Researcher: The target is a LuxR family transcriptional regulator from Rhodobacterales, possibly just one domain of it, and the binder is a 65-residue minibinder.

Target sequence: MSGAATATFHVHIVDDDDGVRRALIRLVSSAKFDARGHADAEAFLGEFDPALPGCAILDMYLPKLNGFDLQQEIAAIAPNYPVLFLTGRGDIGMGVKAMKEGAFDFLTKPVQSEKLLATLAAAKTQVEETLTAARDAARYEERHQSLTPREVEVLAAVVDGNLNKQIAHDLGLAEKTVKVHRARVMKKMGLRSIADLVRASITKRIDEP

Starting binder: MTKEKRIEMLIRGFKENLKFSLQYIEAVRKFSSGKRARKIIAEILQQARQDAQRFLRVLKRILSE

Where does the binder sit?

Modeller: Its two helices lie across a mostly helical site, running from the target's L45, E73 and A76, past P79, to Y140, E141 and S201. Every structure and change in binding here is computed, not measured. Each step is compared with the template, the best design so far.

Researcher: Binder N17 rests on target P79, R57 hydrogen-bonds to target Q72, and F20 has no stable contact. Would N17K, F20I and R57N strengthen the predicted grip?

Modeller: No, they weaken it, and no reliable pose emerges. Asparagine may be too short to reach Q72, but the three substitutions cannot be separated.

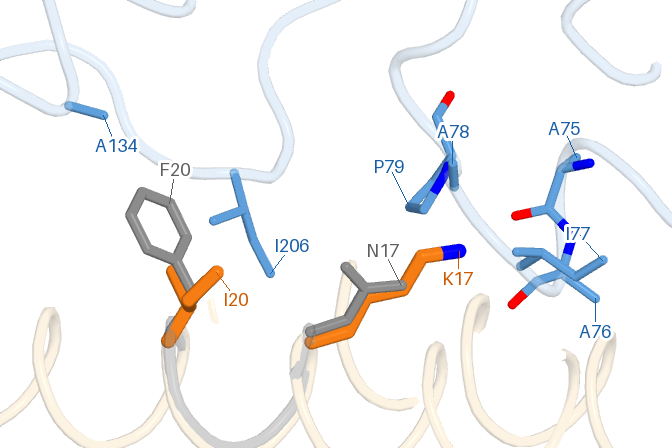
N17K and F20I near target I77, P79 and A134, with old side chains gray, new ones orange and target residues blue. In every panel, a dashed line is a polar contact in that particular model; a bond that most other predictions lack is treated as absent in the text.

Researcher: Binder R54 hydrogen-bonds to target Q72 and lies against A75 and A76, while I62 grazes target E73. Does modelled binding survive R54A and I62A intact?

Modeller: No, it weakens sharply, leaving no dependable pose. Alanine has neither arginine's polar tip nor its long stem, so R54A is the likelier cause.

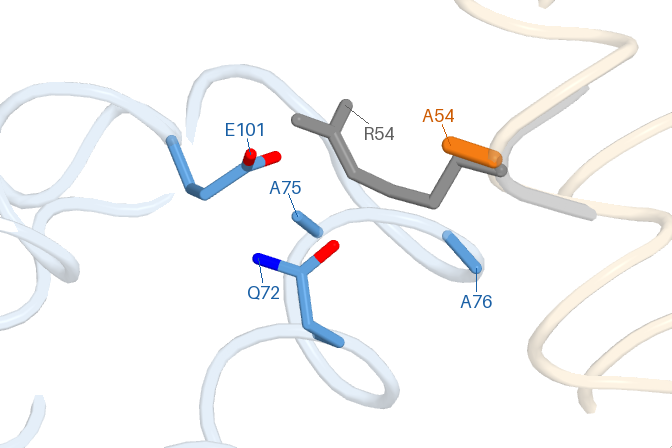
R54A beside target Q72, A75 and A76.

Researcher: Neither E26 nor D51 of the binder touches the target consistently. With E26R and D51N, would predicted binding get stronger?

Modeller: Yes, it would, and this becomes the template. R26 makes no lasting contact and N51 only brushes target P79, so contacts explain little. Shedding two negative charges may suit a site rich in acidic residues.

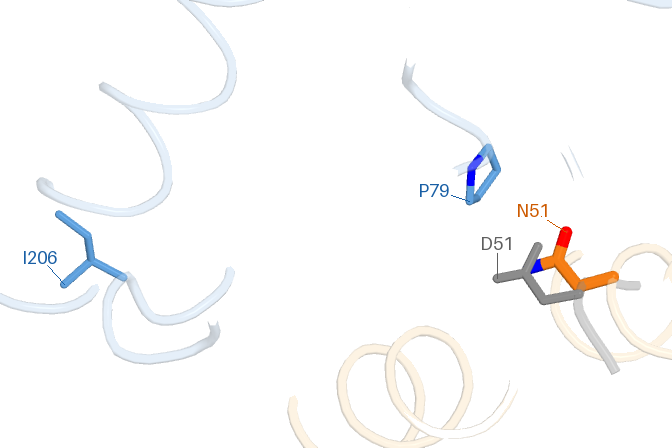
D51N with target P79 and I206.

Researcher: Binder R6 lies on target L45 and forms a salt bridge with E73, Q23 has no regular partner, and R54 holds target Q72, A75 and A76. What happens with R6K, Q23R and R54L?

Modeller: Predicted binding deteriorates badly, and the pose becomes uncertain. Leucine cannot hydrogen-bond to Q72, and lysine may bridge to E73 less well than arginine, though neither effect is isolated.

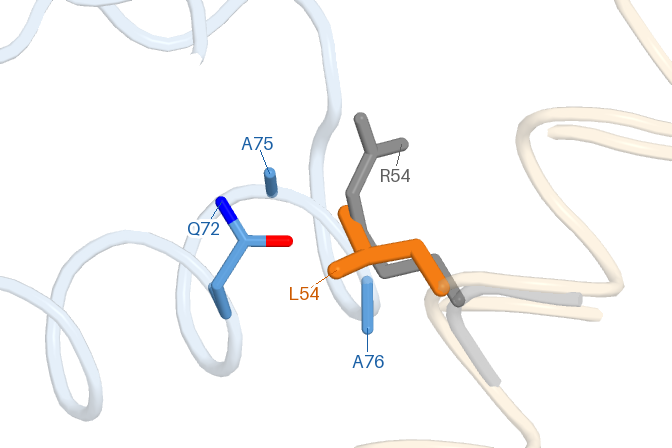
R54L beside target Q72, A75 and A76.

Researcher: Binder M1 sits on target L45 and G46, S32 skims target V159 and D160, and I62 skims target E73. Good or bad for predicted binding: M1H, S32H and I62R?

Modeller: Bad. H1 loses its contacts, H32 remains peripheral, and R62 forms salt bridges with target E42 and E73. The pose shifts, binder R6 trades E73 for E42, and binder L10 leaves target A76. The new arginine may compete with R6 for its partner.

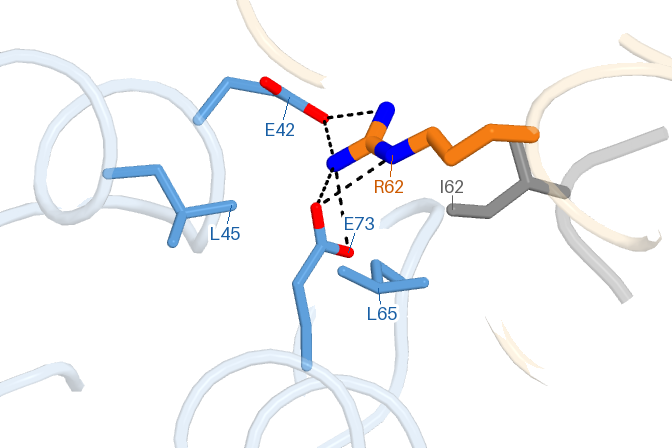
I62R among target E42, L45, L65 and E73.

Researcher: Would M1K alone, replacing the methionine on target L45 and G46, strengthen the modelled grip?

Modeller: No, it stays roughly where it was, and the template keeps M1. K1 finds no stable partner. Binder K5 gains a hydrogen bond to the backbone of target G46 and I62 settles against E73, while binder M9 and S33 lose target F48 and D160. These changes may offset each other.

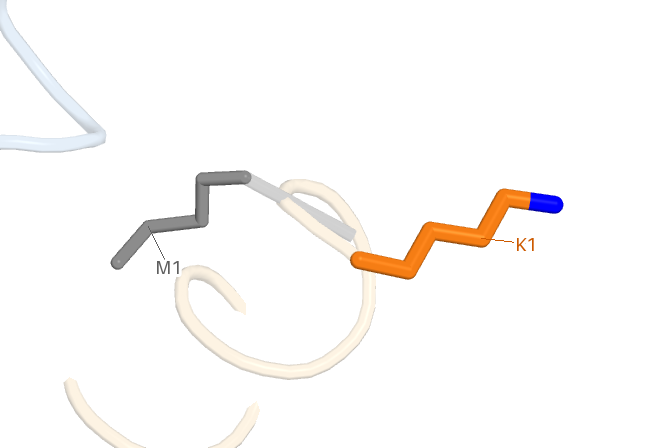
M1K, with no target residue near enough to draw.

Researcher: Binder F31 contacts target Y140, H144, L155, V159 and S201. Does predicted binding survive F31Q intact?

Modeller: Yes, and it improves, so F31Q joins the template. Q31 keeps only Y140 and V159, while binder K30 now also packs against target E141. A flexible, polar side chain may fit this partly polar spot better than a rigid ring, despite touching less.

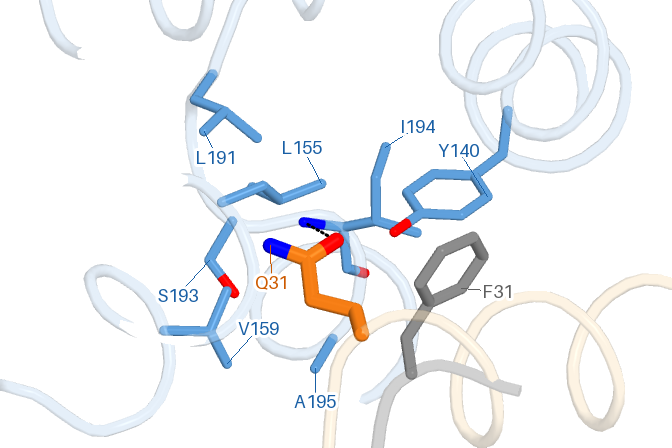
F31Q near target Y140, L155 and V159.

Researcher: Binder L10 covers target A76, and E43 pairs with target R199 and leans on I206. If the binder carried L10Y and E43T, would its computed binding get stronger?

Modeller: No, it would weaken greatly, with no trustworthy pose. Tyrosine may be too bulky over A76, and threonine cannot keep the salt bridge. Either could be responsible.

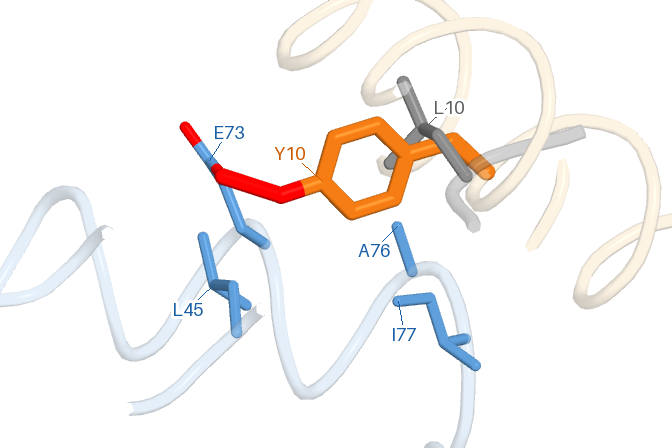
L10Y among target L45, E73, A76 and I77.

Researcher: Binder F14 just reaches target A76, Y24 lies on target A137 and V198, and I44 on target I202. What happens with F14Y, Y24F and I44Y?

Modeller: Binding is predicted to deteriorate. Y14 still just reaches A76, F24 moves to target I206, and Y44 has no stable contact. In the shifted pose, binder N17 and Q31 gain hydrogen bonds to the target, but K30 stops packing on E141. The lost nonpolar contacts may outweigh those gains.

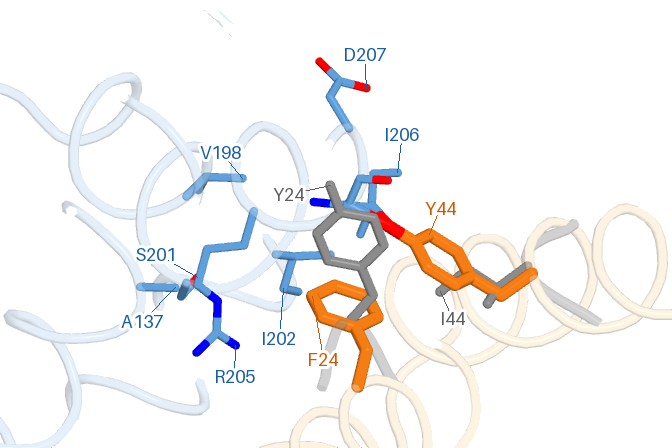
Y24F and I44Y near target A137, V198, I202 and I206.

Researcher: Binder Q23 has no steady partner, A27 grazes target A137, Y140 and I194, and K30 lies against target E141 in a salt bridge. Good or bad for modelled binding: Q23L, A27V and K30Y?

Modeller: Good, and all three enter the template. L23 covers target A137, A138 and E141, and V27 fits against A137, Y140 and I202. Y30 lies along Y140, E141 and H144 and hydrogen-bonds to E141. Binder R26 takes over the salt bridge, and N17 bonds to the backbone of target I77. Together, the new side chains probably bury more of this target helix while keeping its glutamate paired.

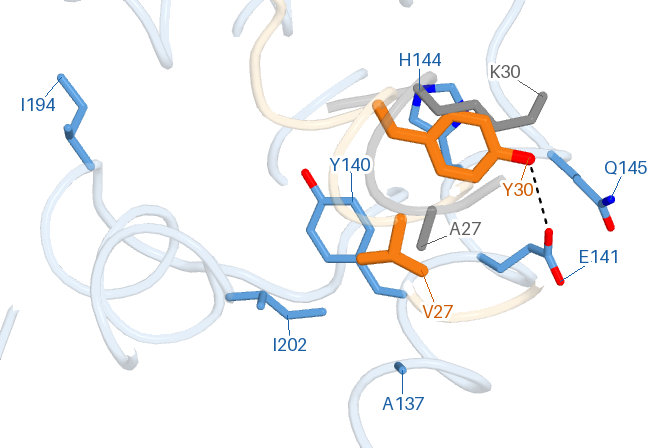
K30Y and A27V against target A137, Y140, E141, H144 and I202.

Researcher: Binder R6 still holds target L45 and E73, and R54 holds target Q72, A75 and A76. Would R6Y and R54S strengthen the predicted grip?

Modeller: No, they weaken it greatly. Y6 touches target L45 and I77 and hydrogen-bonds to E73, but without a charge, while S54 scarcely reaches A76. The pose shifts and binder V58 loses target Q72. New contacts around binder Y24, V27 and Q31 apparently cannot make up for the two arginines.

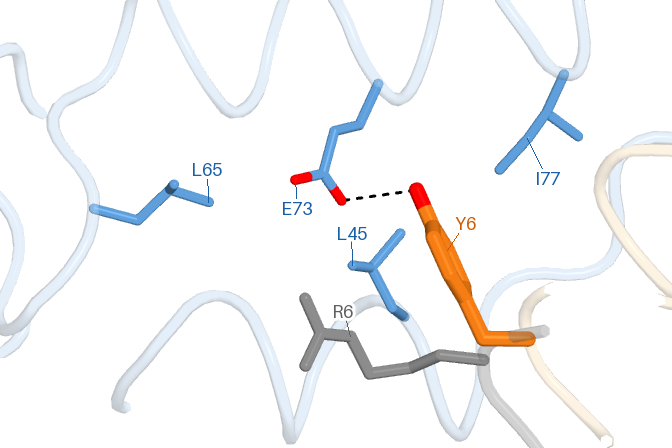
R6Y among target L45, L65, E73 and I77.

Researcher: Binder R36 brushes target K204, and V58 nestles against target Q72, E73 and A76. Does computed binding survive R36S and V58Q intact?

Modeller: No, it falls steeply, and no pose is convincing. V58Q is the stronger suspect, since it puts a longer, polar side chain where a compact nonpolar one fits.

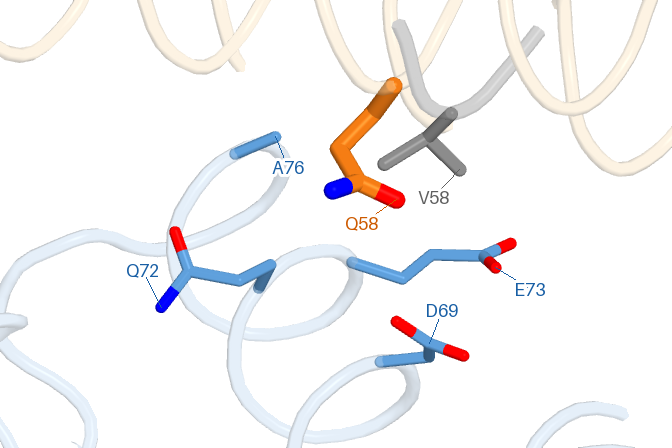
V58Q beside target D69, Q72, E73 and A76.

Researcher: Binder S32 now has no consistent contact, while R6 keeps target L45 and E73. With R6V and S32T, would predicted binding get stronger?

Modeller: No, it would be far weaker, without a reliable pose. Valine cannot form the salt bridge to E73, a plausible cause, although T32 could also disturb the binder's loop.

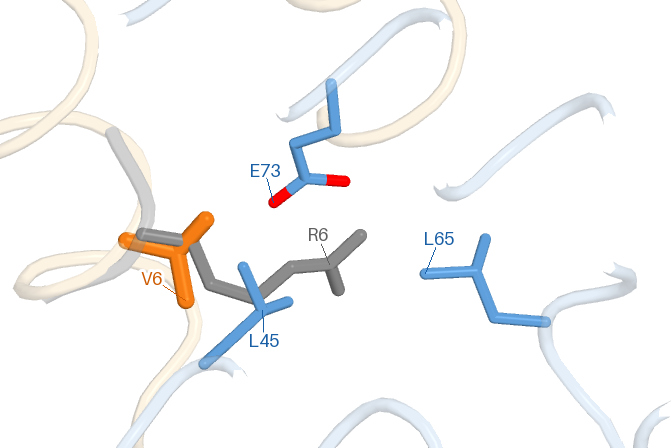
R6V near target L45, L65 and E73.

Researcher: Binder G13 skims target A76 and I77, L23 covers target A137, A138 and E141, and N51 rests on target P79. What happens with G13A, L23F and N51Y?

Modeller: Modelled binding deteriorates severely. A13 presses on I77, F23 swaps A138 for target Y140, and Y51 lies on P79 and A76, bonding to the latter's backbone. Binder R54 and R61 gain contacts too, but M1, R6 and N17 lose ones with target E42, L45 and I77. The added bulk may keep the binder from seating closely.

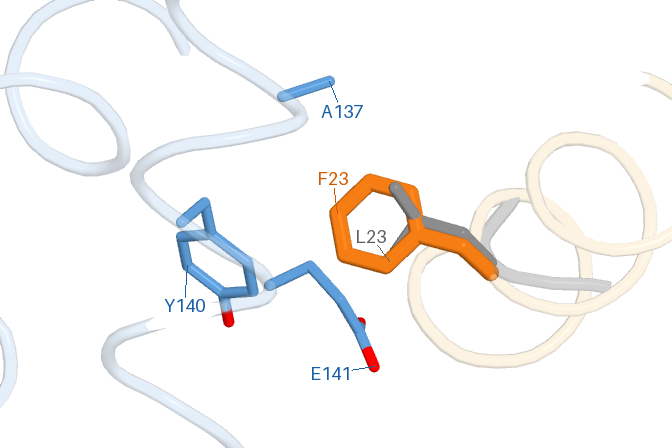
L23F against target A137, Y140 and E141.

Researcher: Binder L10 lies on target A76, and R57 hydrogen-bonds to target Q72. Good or bad for predicted binding: L10K and R57T?

Modeller: Very bad, with no credible pose. Lysine would put a charge on a nonpolar patch, and threonine is probably too short for Q72. Their shares of the loss are unknown.

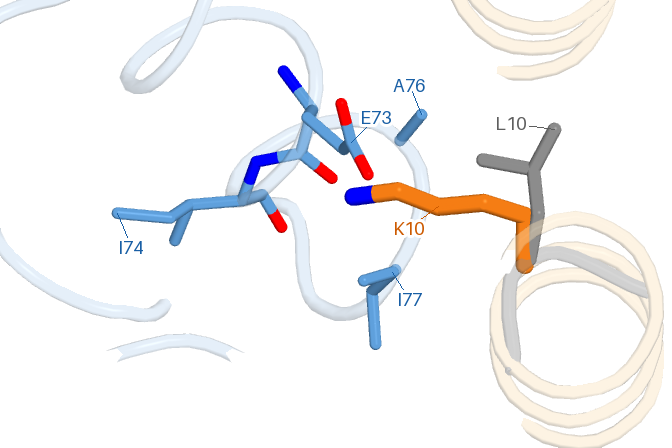
L10K near target E73, I74, A76 and I77.

Researcher: Which design is best overall?

Modeller: The one carrying Q23L, E26R, A27V, K30Y, F31Q and D51N. It is predicted to bind far better than the starting binder, with a confidently modelled interface.

Final binder: MTKEKRIEMLIRGFKENLKFSLLYIRVVRYQSSGKRARKIIAEILQQARQNAQRFLRVLKRILSE

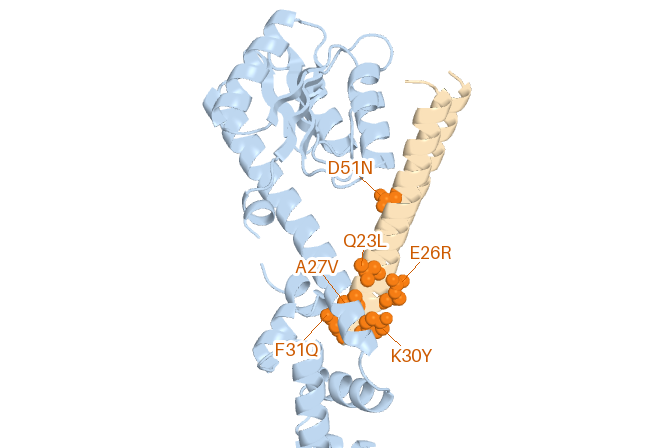
The final complex, with the target pale blue, the binder pale orange and substituted side chains as orange spheres.

Researcher: So what does this target want from a binder?

Modeller: Around target D69, Q72, E73 and A76, the predictions favor long, positive side chains beside compact nonpolar ones. Binder R6 and R61 supply salt bridges, R54 and R57 hydrogen-bond to Q72, and L10 and V58 cover A76. The amides N17 and N51 rest on target P79.

Along target A137 to H144, they favor aliphatic residues at binder positions 23 and 27, tyrosine at 30, and arginine at 26 to pair with E141. Position 31 does better with glutamine than phenylalanine, and in the final design it hydrogen-bonds to the backbone of target A200.

They argue against replacing R6, R54 or R57, putting charge or extra bulk over A76, or adding a rival arginine near E73. Apart from position 31, these preferences rest on grouped substitutions and modelled contacts, so each is tentative.